Target, a Methylobacterium protein of unassigned function (possibly one domain of it): MGRLGNVQPGRVYVDCAPCKRSGRYTVASLIDRYGADVPTVDLLRHLTASCRYQRRPGAAPARKYERLCLAAITLPPPAKQIPPVPPGVPYTIEVWRDAGGNVALHLATIYPLSMALAAFEAACREWPTHEVTLRDRARIVRKREVPPRVDGALPS

Starting minibinder: MSSEEERERRELARMLYRIMDRALDKALAGVPLSREKELELEQYLDSIVEEIVRNIKSPERAERVAERLIRAVIEEFLRSLQ

In silico complex, binder last:
Amino acid sequence: MGRLGNVQPGRVYVDCAPCKRSGRYTVASLIDRYGADVPTVDLLRHLTASCRYQRRPGAAPARKYERLCLAAITLPPPAKQIPPVPPGVPYTIEVWRDAGGNVALHLATIYPLSMALAAFEAACREWPTHEVTLRDRARIVRKREVPPRVDGALPS
Amino acid sequence: MSSEEERERRELARMLYRIMDRALDKALAGVPLSREKELELEQYLDSIVEEIVRNIKSPERAERVAERLIRAVIEEFLRSLQ
């Protein structure tokens, strides 16, 4: 059954046009507030408890023309495939295991460029001994290189 | 993905979203920011957290990386508004 603890991490949105309300939450903050065992079907009621047009569970159907809370909740999608790439291909930041080797970590996919550059600089500080790249698909926009170590070299 | 690994990633994601929420609260405490701009910033940060959870196995490293990247992006975002 749908429990909040089983919802994928992400953002939760609540919108109600008649109430002119919008709410933005994280799954984590809602778990802290309501517990992981709260049913997701009850979450909307908790988040709109202050709405004067809210209807109680089991209330009679709204009459025609009756003003009522039309709040809707949007949860993160189930653990499933990533949505298609949005317009304006985002920049990617990778830390590499070695020069010309395997990607060790994919750290971020960010748009726009200024945010990507700030994240790239932070990644370079966190991994001072690894190559770090900022790419636009295959195009390298920035690269911080480090000299390769020579295997088998011994200090004399 | 095993059920234990899935649980660990959810737990990591919850921790990182808390870190992000605290960083946002601190950075925006003395800064008037429109709701539209606040949502824009949160979208950038959500993307960072989600990639870190997906790609970094060590919770200690993920936490440190998230804090550093989140701070860098928040600072750049606020700077770009001037």

All structures and outcomes here are computed predictions, untested by experiment.

## Design 1: E51D

Does E51D, in helix 2, gain or lose predicted affinity relative to the starting binder?

Result: It gains, and becomes the baseline. Glu51 packs on target Leu107 and Ala108 and hydrogen-bonds to Thr109. Asp51 keeps Ala108 and bonds to the Thr109 backbone, while binder Leu69 picks up Leu107. The shorter acid may fit this strand more closely.

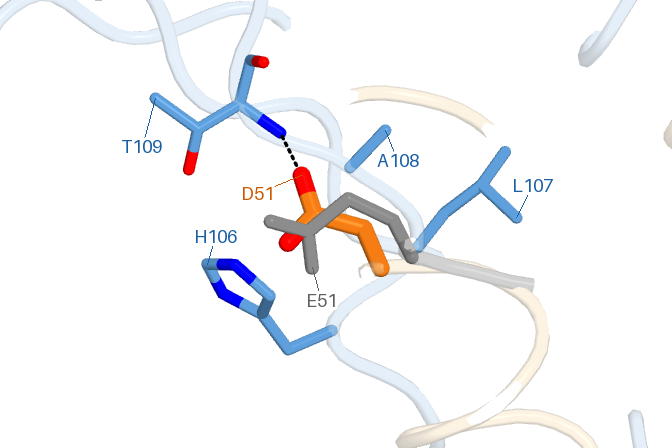
E51D beside target His106 to Thr109, with the old side chain gray, the new one orange and target residues blue. These views use one predicted model apiece and draw its polar contacts as dashes; a bond that most other predictions lack is treated as absent in the text.

## Design 2: Y17F and I48Y

With Y17F in helix 1 and I48Y in helix 2, is the binder predicted to attach better?

Result: No, less well. Phe17 keeps target Pro9 and Gly10 but, lacking the hydroxyl, no longer reaches Thr26. Tyr48 retains the contact with target Ile110 and adds a hydrogen bond to the Tyr111 backbone. Either substitution could be responsible.

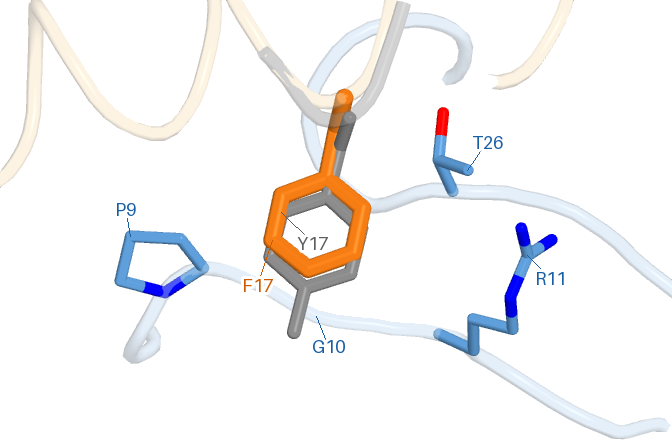
Y17F beside target Pro9, Gly10, Arg11 and Thr26.

## Design 3: L24E

Would L24E, in helix 1, be expected to outcompete the baseline?

Result: Plausibly not; they look evenly matched. Leu24 only grazes target Arg11, whereas Glu24 forms a salt bridge with it. Binder Arg35 loses a hydrogen bond to target Ser22, perhaps offsetting the gain. The baseline keeps Leu24.

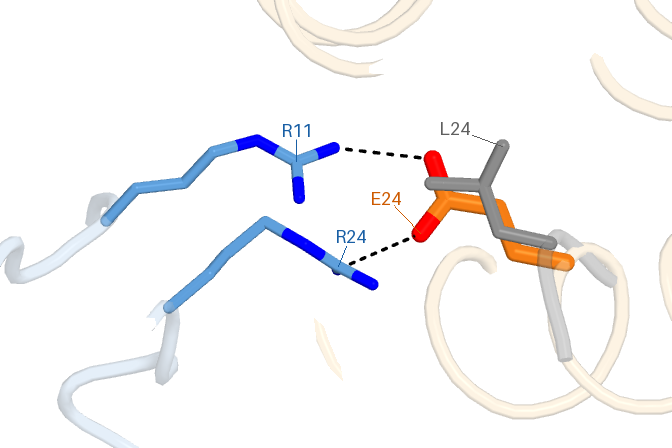
L24E beside target Arg11 and Arg24.

## Design 4: V73L

Does V73L, in helix 3, improve predicted binding?

Result: No, it is roughly neutral, and Val73 stays. Both side chains rest against target Met115, which suggests that either aliphatic residue serves this hydrophobic spot.

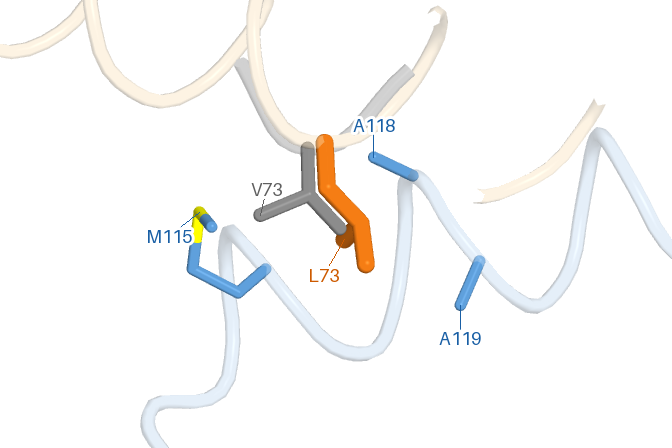
V73L beside target Met115, Ala118 and Ala119.

## Design 5: R61A and E76Q

Do R61A and E76Q, both in helix 3, raise or lower predicted affinity?

Result: They lower it sharply. Arg61 pairs with target Glu126 and lies against Trp127, while Ala61 makes no lasting contact. Gln76 touches target Ser114, Met115 and Ala118 as Glu76 does, but carries no charge. The two effects cannot be separated.

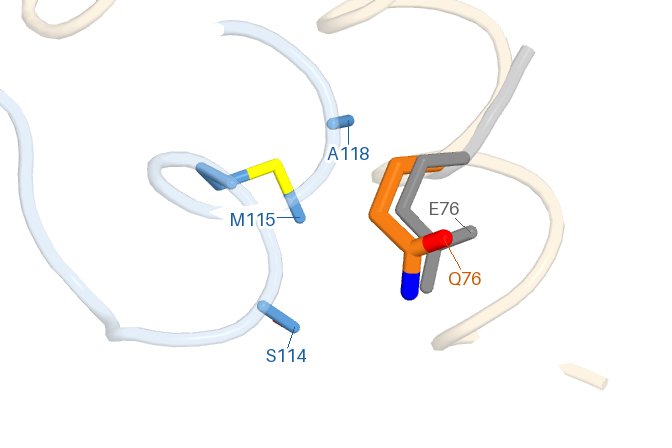
E76Q beside target Ser114, Met115 and Ala118.

## Design 6: L39M and R68E

After L39M in helix 2 and R68E in helix 3, does the modelled binder attach better?

Result: No, about as before, and neither is kept. Leu39 brushes target Tyr13, whereas Met39 packs on Arg24. Glu68 replaces a salt bridge to target Glu126 with a like-charge approach. That bridge may be dispensable, or Met39 may compensate.

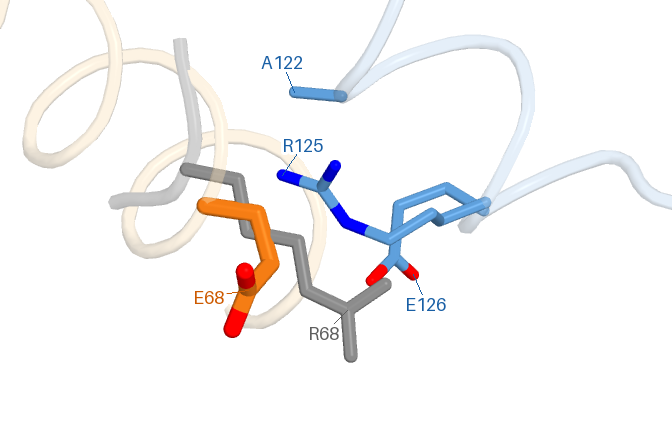
R68E beside target Ala122, Arg125 and Glu126.

## Design 7: S47Y

Would S47Y, in helix 2, be predicted to outcompete the baseline?

Result: Yes, plausibly, and it becomes the baseline, joining E51D. Ser47 hardly reaches target Thr109, but Tyr47 packs against it and against Ile82, Val85 and Pro90. The ring probably fills a largely hydrophobic space that serine leaves open.

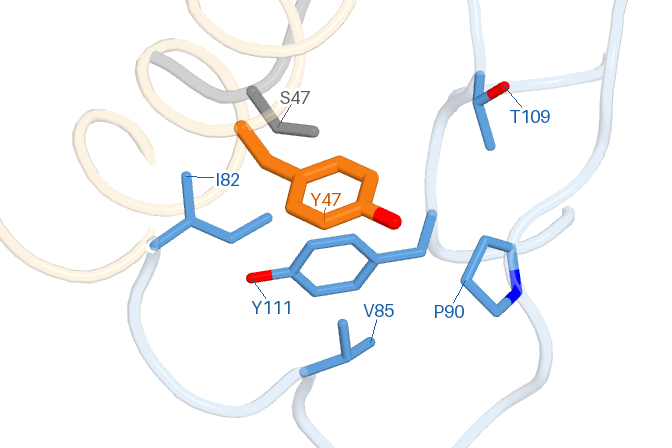
S47Y beside target Ile82, Val85, Pro90, Thr109 and Tyr111.

## Design 8: V73L and E76K

Do V73L and E76K, in helix 3, improve computed binding?

Result: No, they make it worse. Leu73 adds target Ala119 to Ile110 and Met115, and Lys76 adds Ser114 to Met115 and Ala118, but binder Tyr47 loses much of its packing. V73L was neutral on the earlier baseline, so the charge reversal is the likelier cause.

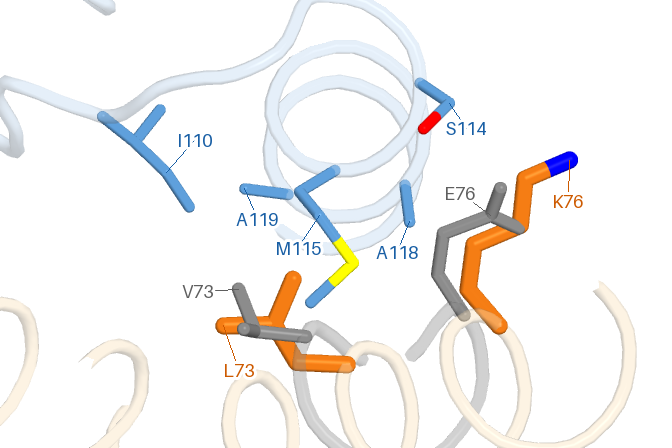
V73L and E76K beside target Ile110, Ser114, Met115, Ala118 and Ala119.

## Design 9: D46S

Does D46S, in helix 2, gain or lose predicted affinity?

Result: It loses. Asp46 packs on target Arg11 and forms a salt bridge with it, and the small, neutral serine does neither. Binder Asp25 picks up a bridge to Arg11, but helix 1 loses contacts with target Gly5 and Pro9. Asp46 may help hold this region in position.

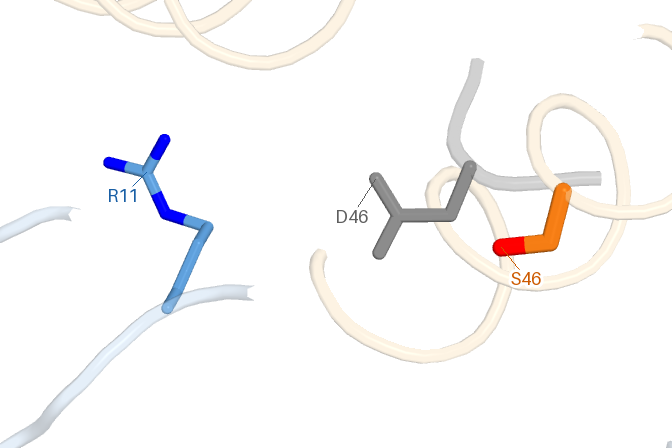
D46S beside target Arg11.

## Design 10: R64K

With R64K in helix 3, is the binder expected to attach better?

Result: No, about as before, so Arg64 stays. Lys64 keeps contact with target Trp127 and the Ser156 backbone but gives up arginine's salt bridge and hydrogen bond to Glu126. Those links appear to contribute little.

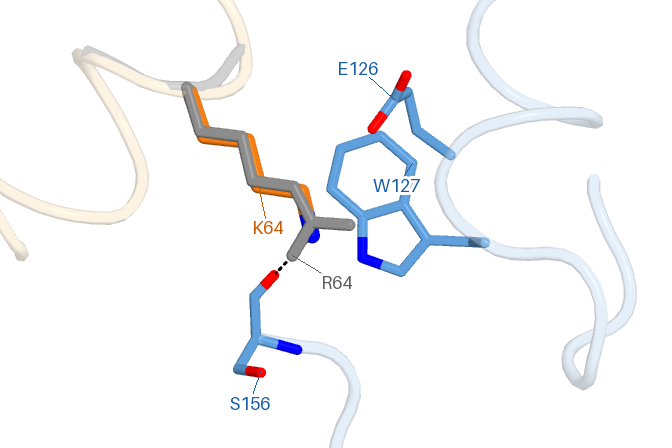
R64K beside target Glu126, Trp127 and Ser156.

## Design 11: Y17M and Y47M

Would a variant with Y17M in helix 1 and Y47M in helix 2 outcompete the baseline in the prediction?

Result: No, plausibly it would lose. Met17 gives up target Pro9 and Thr26 and only skims Gly10. Met47 keeps just Thr109 of the tyrosine's partners, and the binder shifts on the target. Flexible chains may replace flat rings poorly, though neither substitution is tested alone.

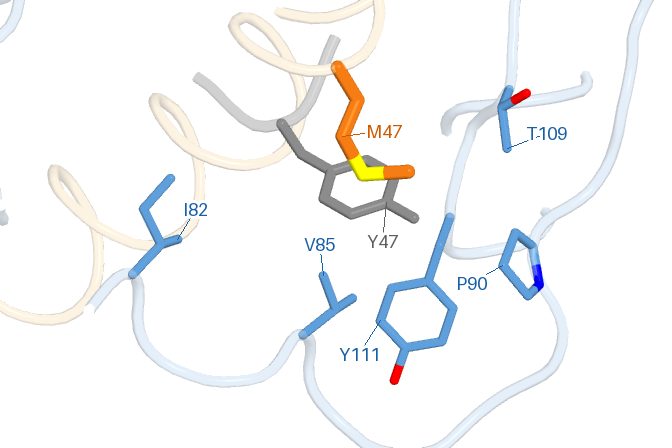
Y47M beside target Ile82, Val85, Pro90, Thr109 and Tyr111.

## Design 12: R68H

Does R68H, in helix 3, improve predicted binding?

Result: No, it is roughly neutral and is not kept. His68 still packs on target Glu126, with a hydrogen bond replacing the salt bridge. Taken with design 6, this suggests that the position does not need a positive charge.

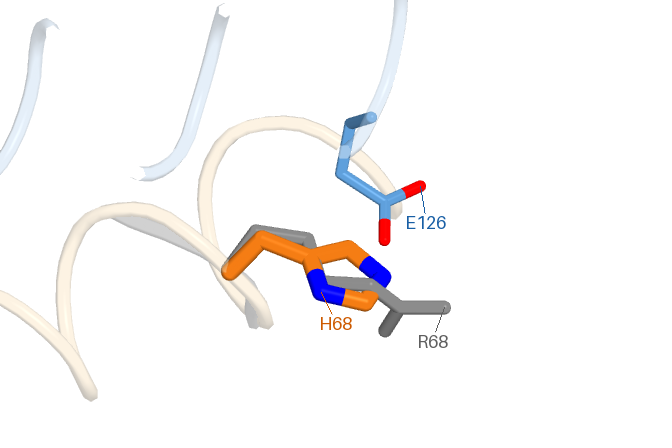
R68H beside target Glu126.

## Design 13: E76Y

Does E76Y, in helix 3, raise or lower computed affinity?

Result: It lowers it. Tyr76 keeps target Met115 and Ala118 and adds Ser114, so local contacts do not explain the loss. Designs with glutamine and lysine here also fare worse, hinting that the negative charge matters even without a visible salt bridge.

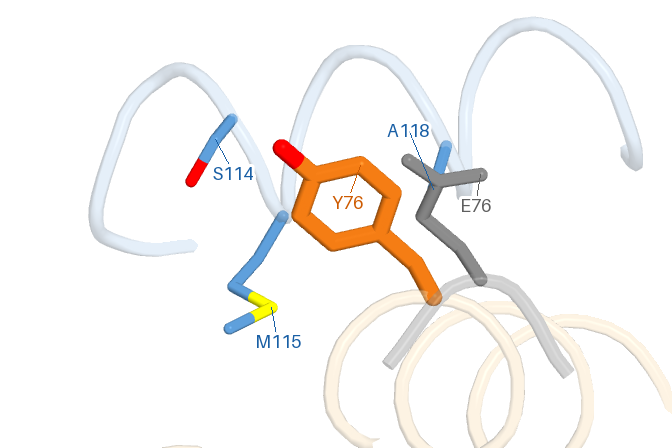
E76Y beside target Ser114, Met115 and Ala118.

## Design 14: Y17Q and E38R

After Y17Q in helix 1 and E38R in helix 2, is the binder predicted to attach better?

Result: No, less well. Gln17 keeps target Gly10 and Thr26 and bonds to the Ala28 backbone, but leaves Pro9. Arg38 puts a positive charge beside target Arg24, where Glu38 makes a salt bridge. Lost ring packing and repulsion could both contribute.

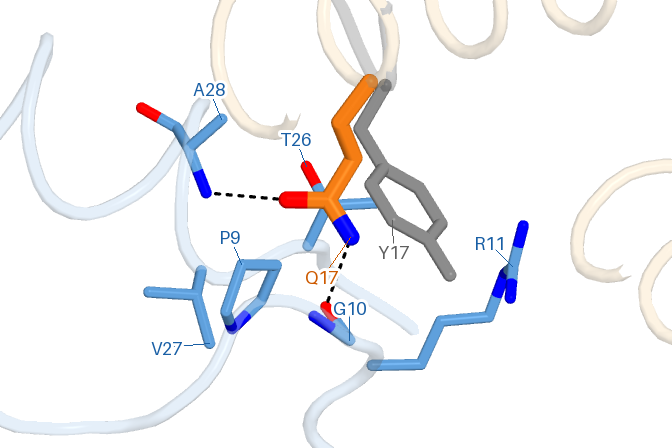
Y17Q beside target Pro9 to Arg11 and Thr26 to Ala28.

## Design 15: A13F and I48N

Would a variant with A13F in helix 1 and I48N in helix 2 be expected to outcompete the baseline?

Result: No, plausibly it would lose by a wide margin. Phe13 still touches target Pro9, and Asn48 still touches Ile110, but helix 1 sheds contacts with Gly5 and Ala28. The ring may crowd its neighbors, or the polar amide may suit Ile110 poorly.

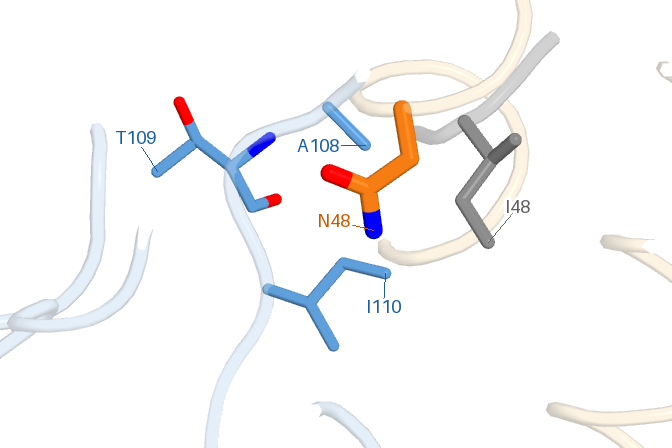
I48N beside target Ala108, Thr109 and Ile110.

## Design 16: F77V

Does F77V, in helix 3, improve modelled binding?

Result: No, it makes it worse. Both residues contact target Met115, but valine probably covers less of it and lacks the ring that pairs well with methionine's sulfur. Valine also favors helices less.

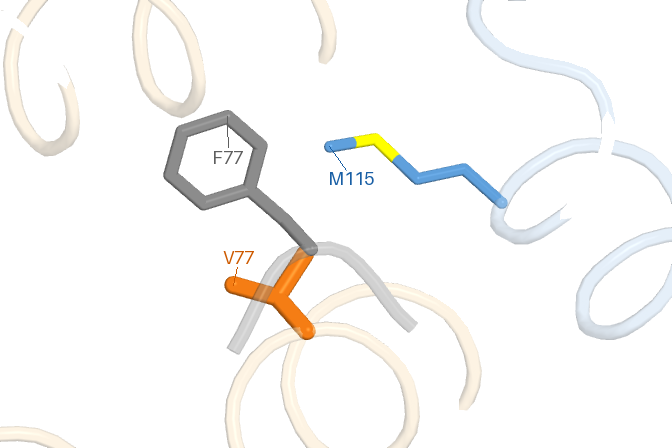
F77V beside target Met115.

## Design 17: L39E and I56L

Do L39E in helix 2 and I56L in the following loop raise or lower predicted affinity?

Result: They raise it, and both are kept. Glu39 retains leucine's packing on target Arg24 and adds a salt bridge. Ile56 packs on target Leu107, whereas Leu56 only brushes Leu105, His106 and Leu107. The new charge pair is an appealing explanation, but neither substitution is isolated.

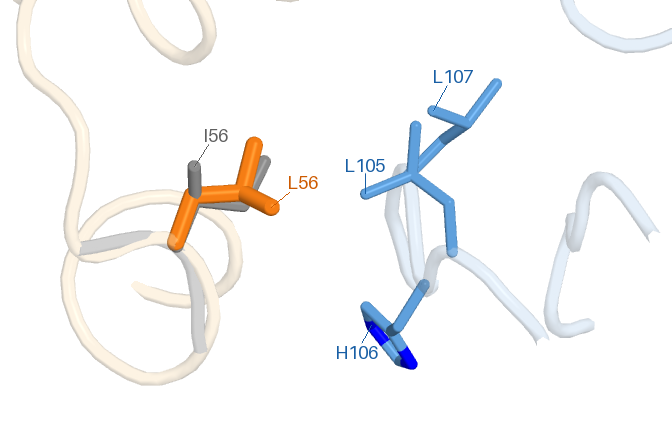
I56L beside target Leu105, His106 and Leu107.

## The final design

Design 17 is the best overall, combining L39E, S47Y, E51D and I56L. It is predicted to bind far better than the start, with a confidently modelled interface.

Final sequence: MSSEEERERRELARMLYRIMDRALDKALAGVPLSREKEEELEQYLDYIVEDIVRNLKSPERAERVAERLIRAVIEEFLRSLQ

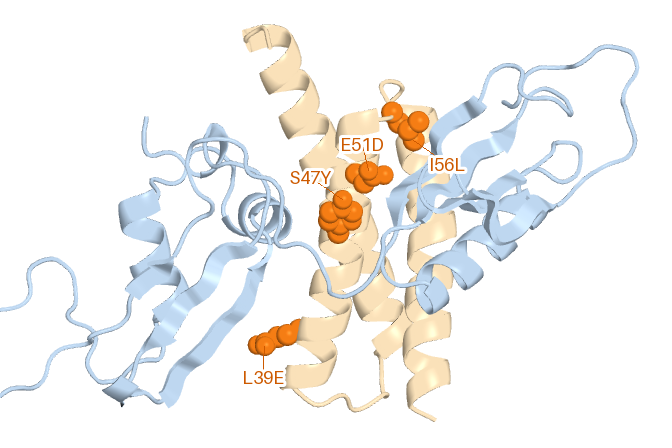
The final complex, with the target pale blue, the binder pale orange and side chains that differ from the start as orange spheres.

## What the target wants

In helix 2, the predictions favor acids facing target Arg11 and Arg24: Asp46 most clearly, with Glu38, Glu39 and Glu42 alongside. They also favor the short Asp51 at the target's His106 to Thr109 strand, and a large aromatic at binder position 47, whose tyrosine ends up against target Pro86, Thr109 and Tyr111.

Elsewhere, the predictions favor keeping binder Phe77 on target Met115, with Glu76 beside it. Binder Tyr17 over Pro9 and Gly10, and Ile48 on Ile110, also look worth keeping, although their replacements fare worse only in paired substitutions. Binder positions 24, 64, 68 and 73 tolerate the changes tried.

The predictions argue against removing the acid at binder position 46 or 76, shrinking the aromatic side chains and, more tentatively, adding positive charge beside target Arg24. An extra contact or salt bridge does not by itself ensure better predicted binding.